# Reading a minibinder interface on an HNH endonuclease

A glutamine stands amid the methionines and leucines of a largely hydrophobic helical face on the target, an HNH endonuclease from Gammaproteobacteria. An 83-residue minibinder lays two helices across this face. All structures and binding effects here are computed predictions rather than laboratory measurements.

Target: MRISSTVEYSEESQRIVDSYNNDRNSHDASYWSNDEINMVKREIKSHYKSVQNLTCVYCRKIYPVQHSGVWDVEHIAPKSISPQFMFTPNNLCVACKDCNTEKSSKNVLVNRALVNYPQRTEAFVIIHPHFDSYEDHIGIHLDRIYSPKSDKGRKTIEYCGLLRFSYESVGWDASVAQRPSVMQIAQNLLSANDPVAVAHLQMQLLMSAQIQLSETLLTNSA

Starting binder: SLFTKEERKKLEKIDKEVFQVLRDFYKYIMDFARRMREKHGENGKLTEEEEEELFKEARKYTKAFHKKRREFKELAAEFKAQR

The glutamine is the target's Gln210, which accepts or donates hydrogen bonds with the binder's Asp15 and Arg69. Below, residues numbered up to 83 belong to the binder, and higher ones to the target. Each round modifies the incumbent, the best design so far, and is compared with it.

## Round 1

Q: What happens with phenylalanine in place of Leu2 and asparagine in place of Phe3, in the binder's opening loop?

A: The pair is predicted to be neutral, and the starting design stays. Position 2 has no lasting contact either way. Asn3 gives up the ring's contact with target Leu217, but binder Ala76 now meets that leucine, which may compensate.

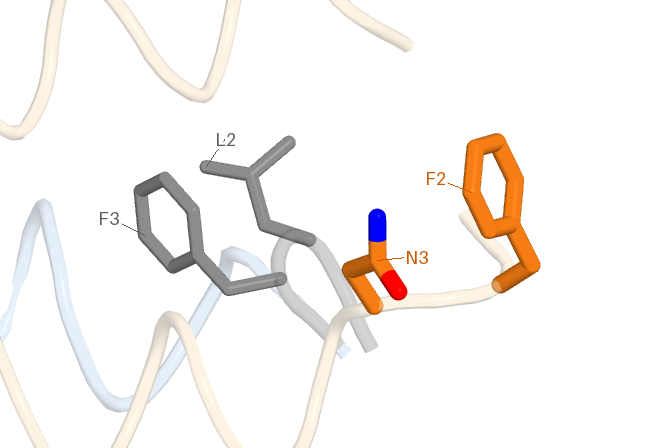
Phenylalanine in place of Leu2 and asparagine in place of Phe3, with old side chains gray, new ones orange and no target residue (blue in other close-ups) near enough to appear. Only one of the repeated predictions is pictured each time, with dashes for its possible hydrogen bonds; a bond that most other predictions lack is treated as absent in the text.

## Round 2

Q: How does tryptophan in place of Phe55, on helix 2, fare?

A: It is predicted to be tolerated, leaving the incumbent unchanged. Like phenylalanine, it lies against target His141, Pro195, Val198 and Ala199. The larger ring also reaches Leu142 and, having an NH group, hydrogen-bonds to His141. These additions bring no clear gain here.

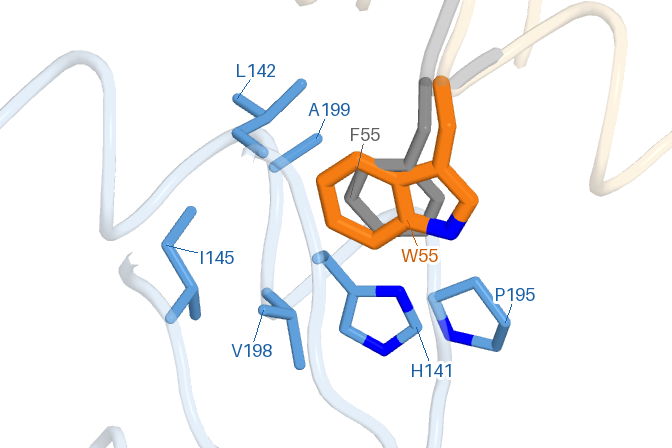
Tryptophan in place of Phe55, near target His141, Leu142 and Val198.

## Round 3

Q: What follows from phenylalanine in place of Leu22 and glutamate in place of Ala33, both on helix 1?

A: The design ranks worse and is dropped. Phe22 keeps target Met207 and trades Leu206 for Met203, while binder Ile29 loses Ala199 and His200. Glu33 presses on Val196, which alanine only grazed. A charge against a hydrophobic residue could be costly, but either substitution might be responsible.

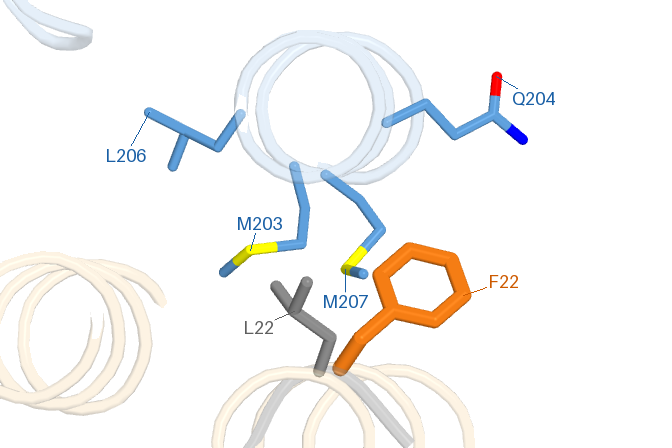
Phenylalanine in place of Leu22, near target Met203, Leu206 and Met207.

## Round 4

Q: What is the effect of isoleucine in place of Val18 and glutamate in place of Tyr26, on helix 1?

A: The ranking is essentially unchanged, so neither is kept. Ile18 rests on target Gln210 as valine did. Glu26 retains Met203 and replaces tyrosine's packing against His200 with a hydrogen bond, apparently a roughly even exchange.

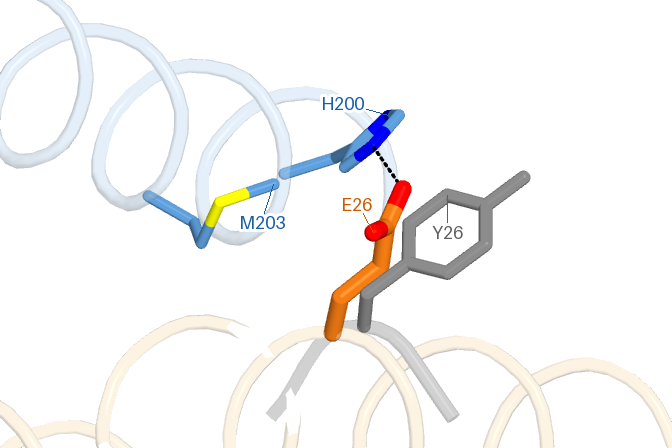
Glutamate in place of Tyr26, beside target His200 and Met203.

## Round 5

Q: How about glutamate in place of Tyr26 with histidine in place of Arg69, on helix 2?

A: This pair is predicted to be neutral and is set aside. Glu26 again bonds to target His200. The shorter His69 keeps the Gln210 hydrogen bond and Leu213 contact but loses arginine's bonds to the backbone of Val170 and Ala209. Those bonds seem dispensable in this setting.

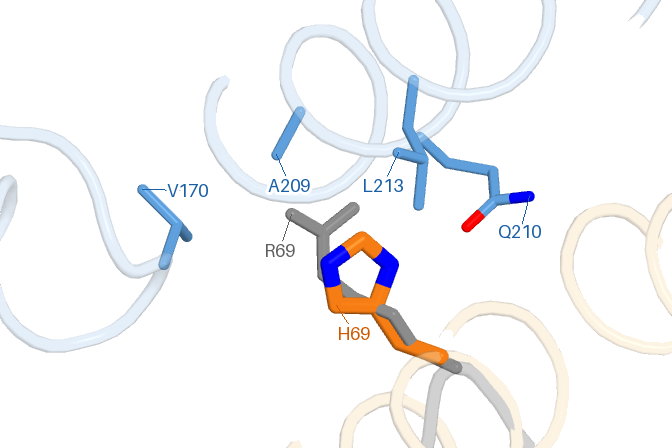
Histidine in place of Arg69, near target Val170, Ala209, Gln210 and Leu213.

## Round 6

Q: What comes of combining glutamate in place of Tyr26 with tryptophan in place of Phe55?

A: The combination is predicted to be advantageous and becomes the incumbent. Glu26 hydrogen-bonds to target His200, and Trp55 to His141. Elsewhere, binder Arg59 forms a salt bridge with Asp143, Met30 meets His200, and Phe19 reaches Met207. Neither substitution helped in earlier rounds, so the gain may come from their jointly seating both helices better.

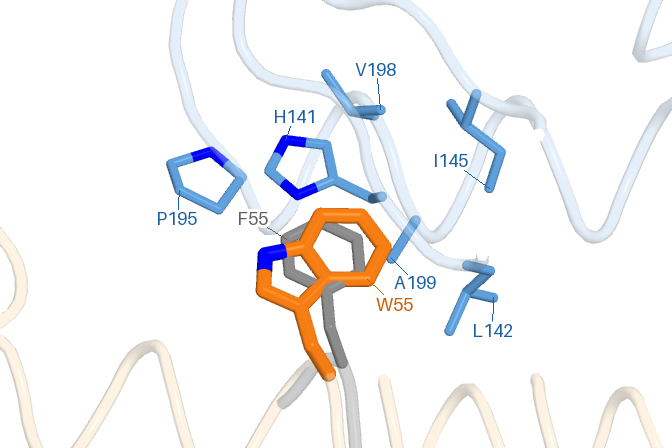
Tryptophan in place of Phe55, among target His141, Leu142, Pro195 and Ala199.

## Round 7

Q: What results from threonine in place of Leu2 and valine in place of Phe65, on helix 2?

A: Together they are predicted to destabilize the complex, and both are discarded. Leu2 rests on target Ser221 in the incumbent, whereas Thr2 only brushes Asn220. Val65 still touches Leu206, but binder Arg69 loses Leu213 and Met30 loses His200. Valine is smaller and less suited to a helix than phenylalanine, a plausible cost that this pair cannot isolate.

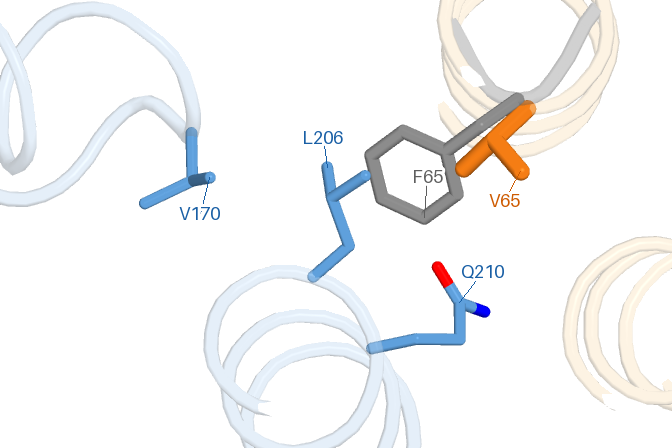
Valine in place of Phe65, near target Val170, Leu206 and Gln210.

## Round 8

Q: How does aspartate in place of Met30, on helix 1, compare?

A: It is predicted to be neutral, and Met30 stays. Where methionine leaned on target His200, aspartate hydrogen-bonds to it, but binder Glu26 loses its own bond to that histidine. The interaction seems simply to move between carboxylates.

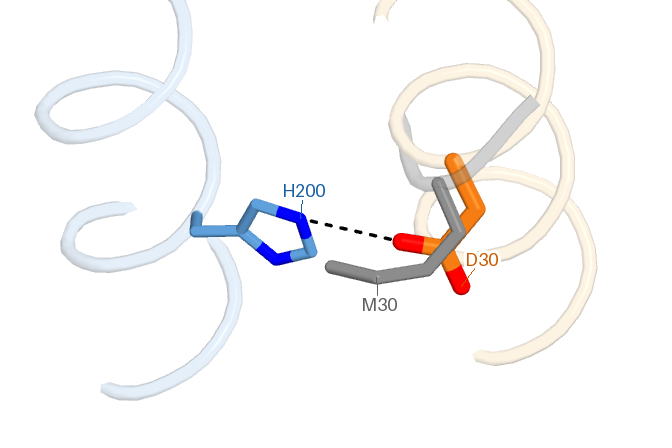
Aspartate in place of Met30, beside target His200.

## Round 9

Q: What happens with leucine in place of Phe72 and glutamine in place of Lys73, late in helix 2?

A: The pair is predicted to be tolerated, without displacing the incumbent. Leu72 holds target Leu217 but lets go of Leu213 and Leu218, while Gln73 touches Leu213 as lysine did. New contacts from binder Glu12 to Leu218 and Ala76 to Leu217 may offset the missing ring.

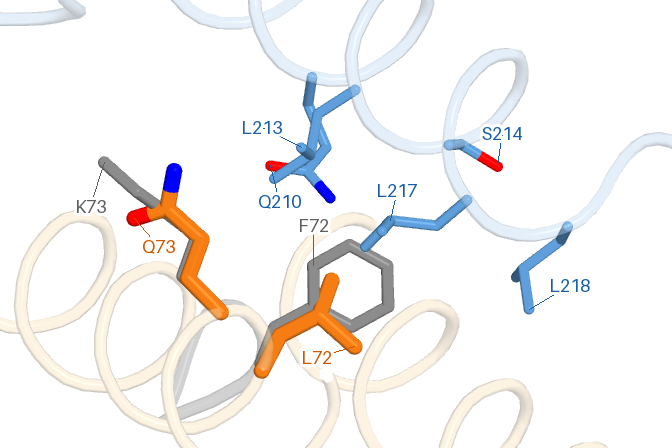
Leucine in place of Phe72 and glutamine in place of Lys73, near target Leu213, Leu217 and Leu218.

## Round 10

Q: What is the effect of aspartate in place of Thr62, midway along helix 2?

A: It is predicted to stabilize the complex and is carried forward. Threonine only skimmed target Leu142, Arg144 and Leu206. Aspartate sits against Leu142 and forms a salt bridge with Arg144, so matching that positive charge is the likely benefit. Binder Trp55 also trades Pro195 for Ile145, and Leu22 gains Met203.

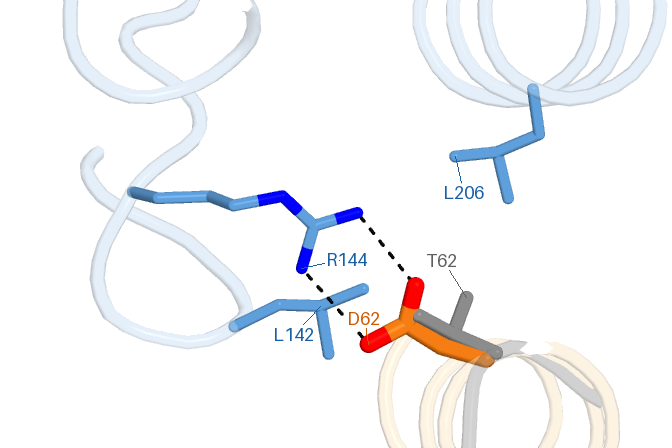
Aspartate in place of Thr62, near target Leu142, Arg144 and Leu206.

## Round 11

Q: What follows from phenylalanine in place of Trp55 and threonine in place of Asp62?

A: The design ranks far worse, and the incumbent stands. Phe55 lacks the hydrogen bond to target His141 and the contact with Ile145. Thr62 touches Leu206 but cannot pair with Arg144, and binder Arg59 loses its salt bridge with Asp143. Losing this polar cluster probably explains the drop, though each substitution's share is unknown.

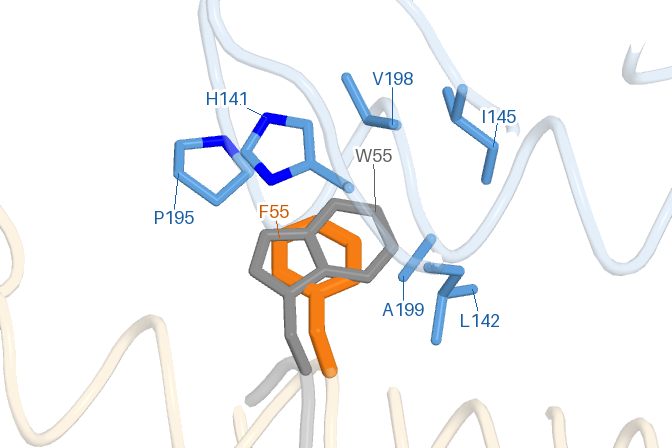
Phenylalanine in place of Trp55, near target His141, Leu142 and Ile145.

## Round 12

Q: How does valine in place of Ala58, on helix 2, fare?

A: The prediction is neutral, so alanine remains. Alanine grazes target Leu142, and valine merely grazes Leu142 and Ala199. Binder Trp55 trades Leu142 for Pro195, and the Arg59 salt bridge disappears without a clear penalty, suggesting that this bridge alone is not decisive.

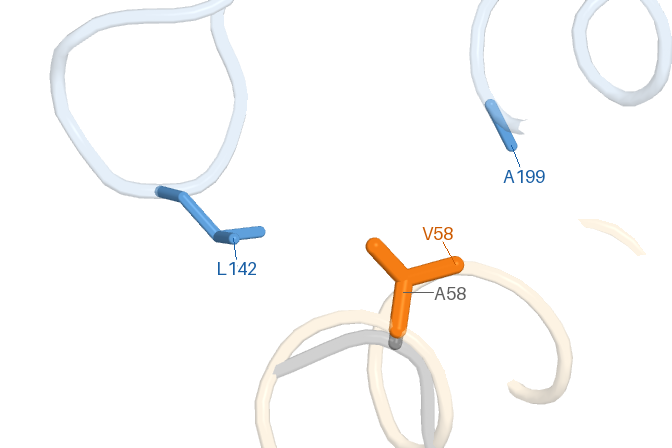
Valine in place of Ala58, near target Leu142 and Ala199.

## Round 13

Q: What about phenylalanine in place of Leu46, in the loop between the helices?

A: It is predicted to be tolerated but is not adopted. Both side chains cover target Pro195 and Val196, and the larger ring finds no additional partner.

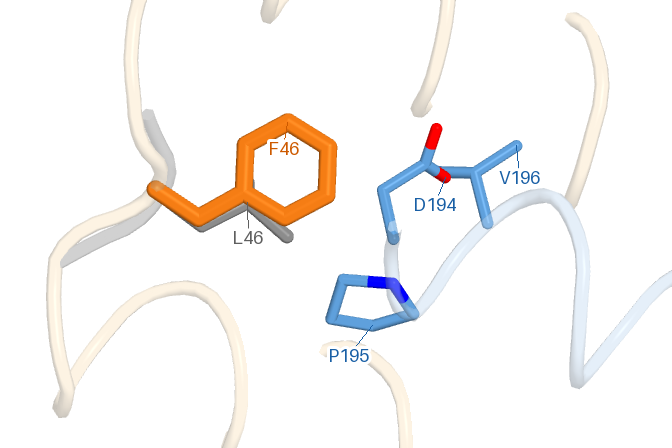
Phenylalanine in place of Leu46, near target Asp194, Pro195 and Val196.

## Round 14

Q: What results from glutamine in place of Trp55?

A: This is predicted to be severely damaging, and tryptophan stays. Glutamine only brushes target His141 and Leu142, giving up the hydrogen bond and the packing against Ile145, Val198 and Ala199. Binder Glu26 also loses its bond to His200. Glutamine can donate hydrogen bonds, but it apparently cannot fill this mostly hydrophobic pocket as an aromatic ring does.

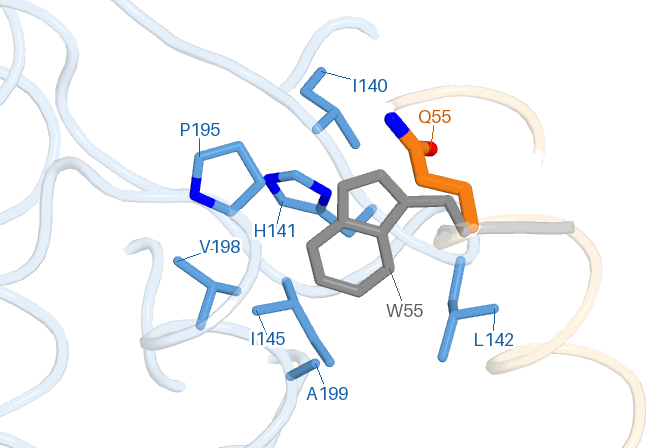
Glutamine in place of Trp55, near target His141, Leu142, Ile145 and Val198.

## Round 15

Q: How does tyrosine in place of Leu54, on helix 2, compare?

A: It is predicted to be deleterious and is dropped. Tyrosine keeps leucine's contacts with target Pro195, Val196 and Ala199 and adds a hydrogen bond to the Pro195 backbone. The contacts do not readily explain the decline, although neighboring Trp55 shifts from Ile145 to Pro195, which could reflect crowding.

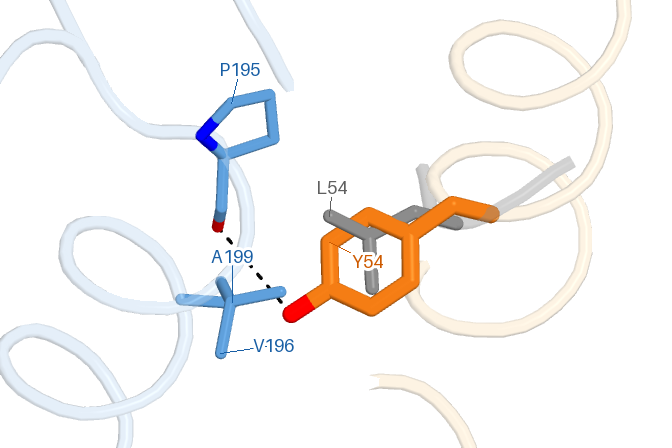
Tyrosine in place of Leu54, against target Pro195, Val196 and Ala199.

## Round 16

Q: What happens with phenylalanine in place of Leu22 and serine in place of Leu46?

A: The design ranks about level with the incumbent, which stays. Phe22 keeps target Met203 and Met207 and trades Leu206 for Gln204. Ser46 loses Pro195 and Val196, suggesting that this loop contact is expendable. The tolerance of Phe22 points toward Glu33 as the problem in round 3, though the backgrounds differ.

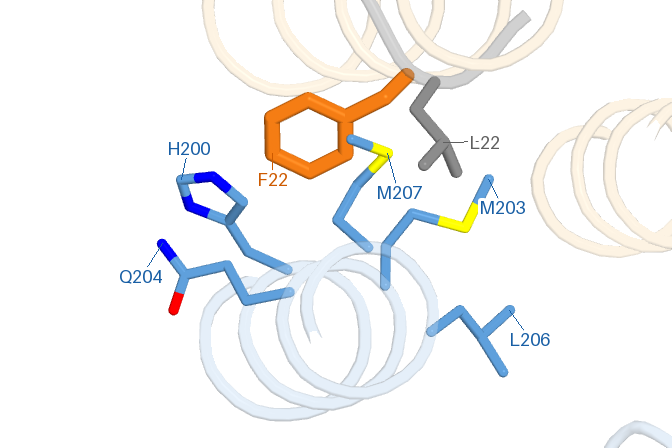
Phenylalanine in place of Leu22, near target Met203, Gln204, Leu206 and Met207.

## The resulting design

The best design comes from round 10. It carries glutamate in place of Tyr26, tryptophan in place of Phe55 and aspartate in place of Thr62. It ranks far better than the start, and its interface is predicted with confidence.

Final binder: SLFTKEERKKLEKIDKEVFQVLRDFEKYIMDFARRMREKHGENGKLTEEEEEELWKEARKYDKAFHKKRREFKELAAEFKAQR

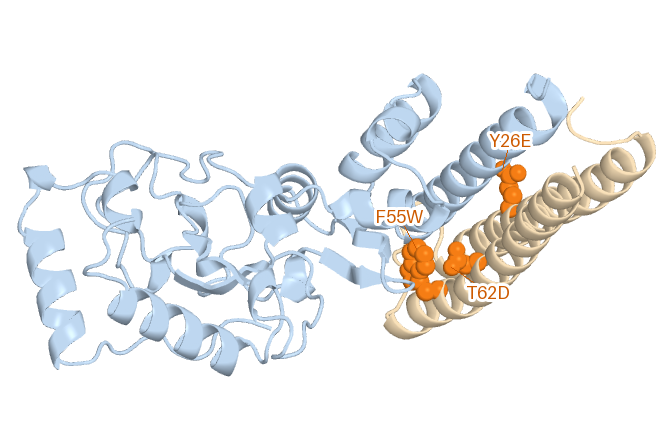
The final complex, with the target pale blue, the binder pale orange and side chains that differ from the start as orange spheres.

## What this target wants

The predictions favor a large aromatic residue at binder position 55, filling the pocket between target His141, Leu142, Ile145, Val198 and Ala199. Tryptophan also bonds to His141, and its advantage appears alongside Glu26, which bonds to His200. At position 62, they favor aspartate facing Arg144.

Along the target's helical face, the favored design keeps hydrophobic Phe19, Leu22, Phe25, Ile29, Leu54 and Phe65, with Asp15 and Arg69 bonding to Gln210. Several of these are never varied, so their roles are inferred from contacts. Positions 18, 30, 46, 58, 69, 72 and 73 appear more forgiving.

The predictions argue against glutamine at 55, tyrosine at 54, and giving up Trp55 and Asp62 together. Glutamate at 33 and valine at 65 are suspect, though each appears only with another substitution. An added hydrogen bond does not by itself assure a better prediction: the modelled gains here come where polar pairing accompanies intact hydrophobic packing.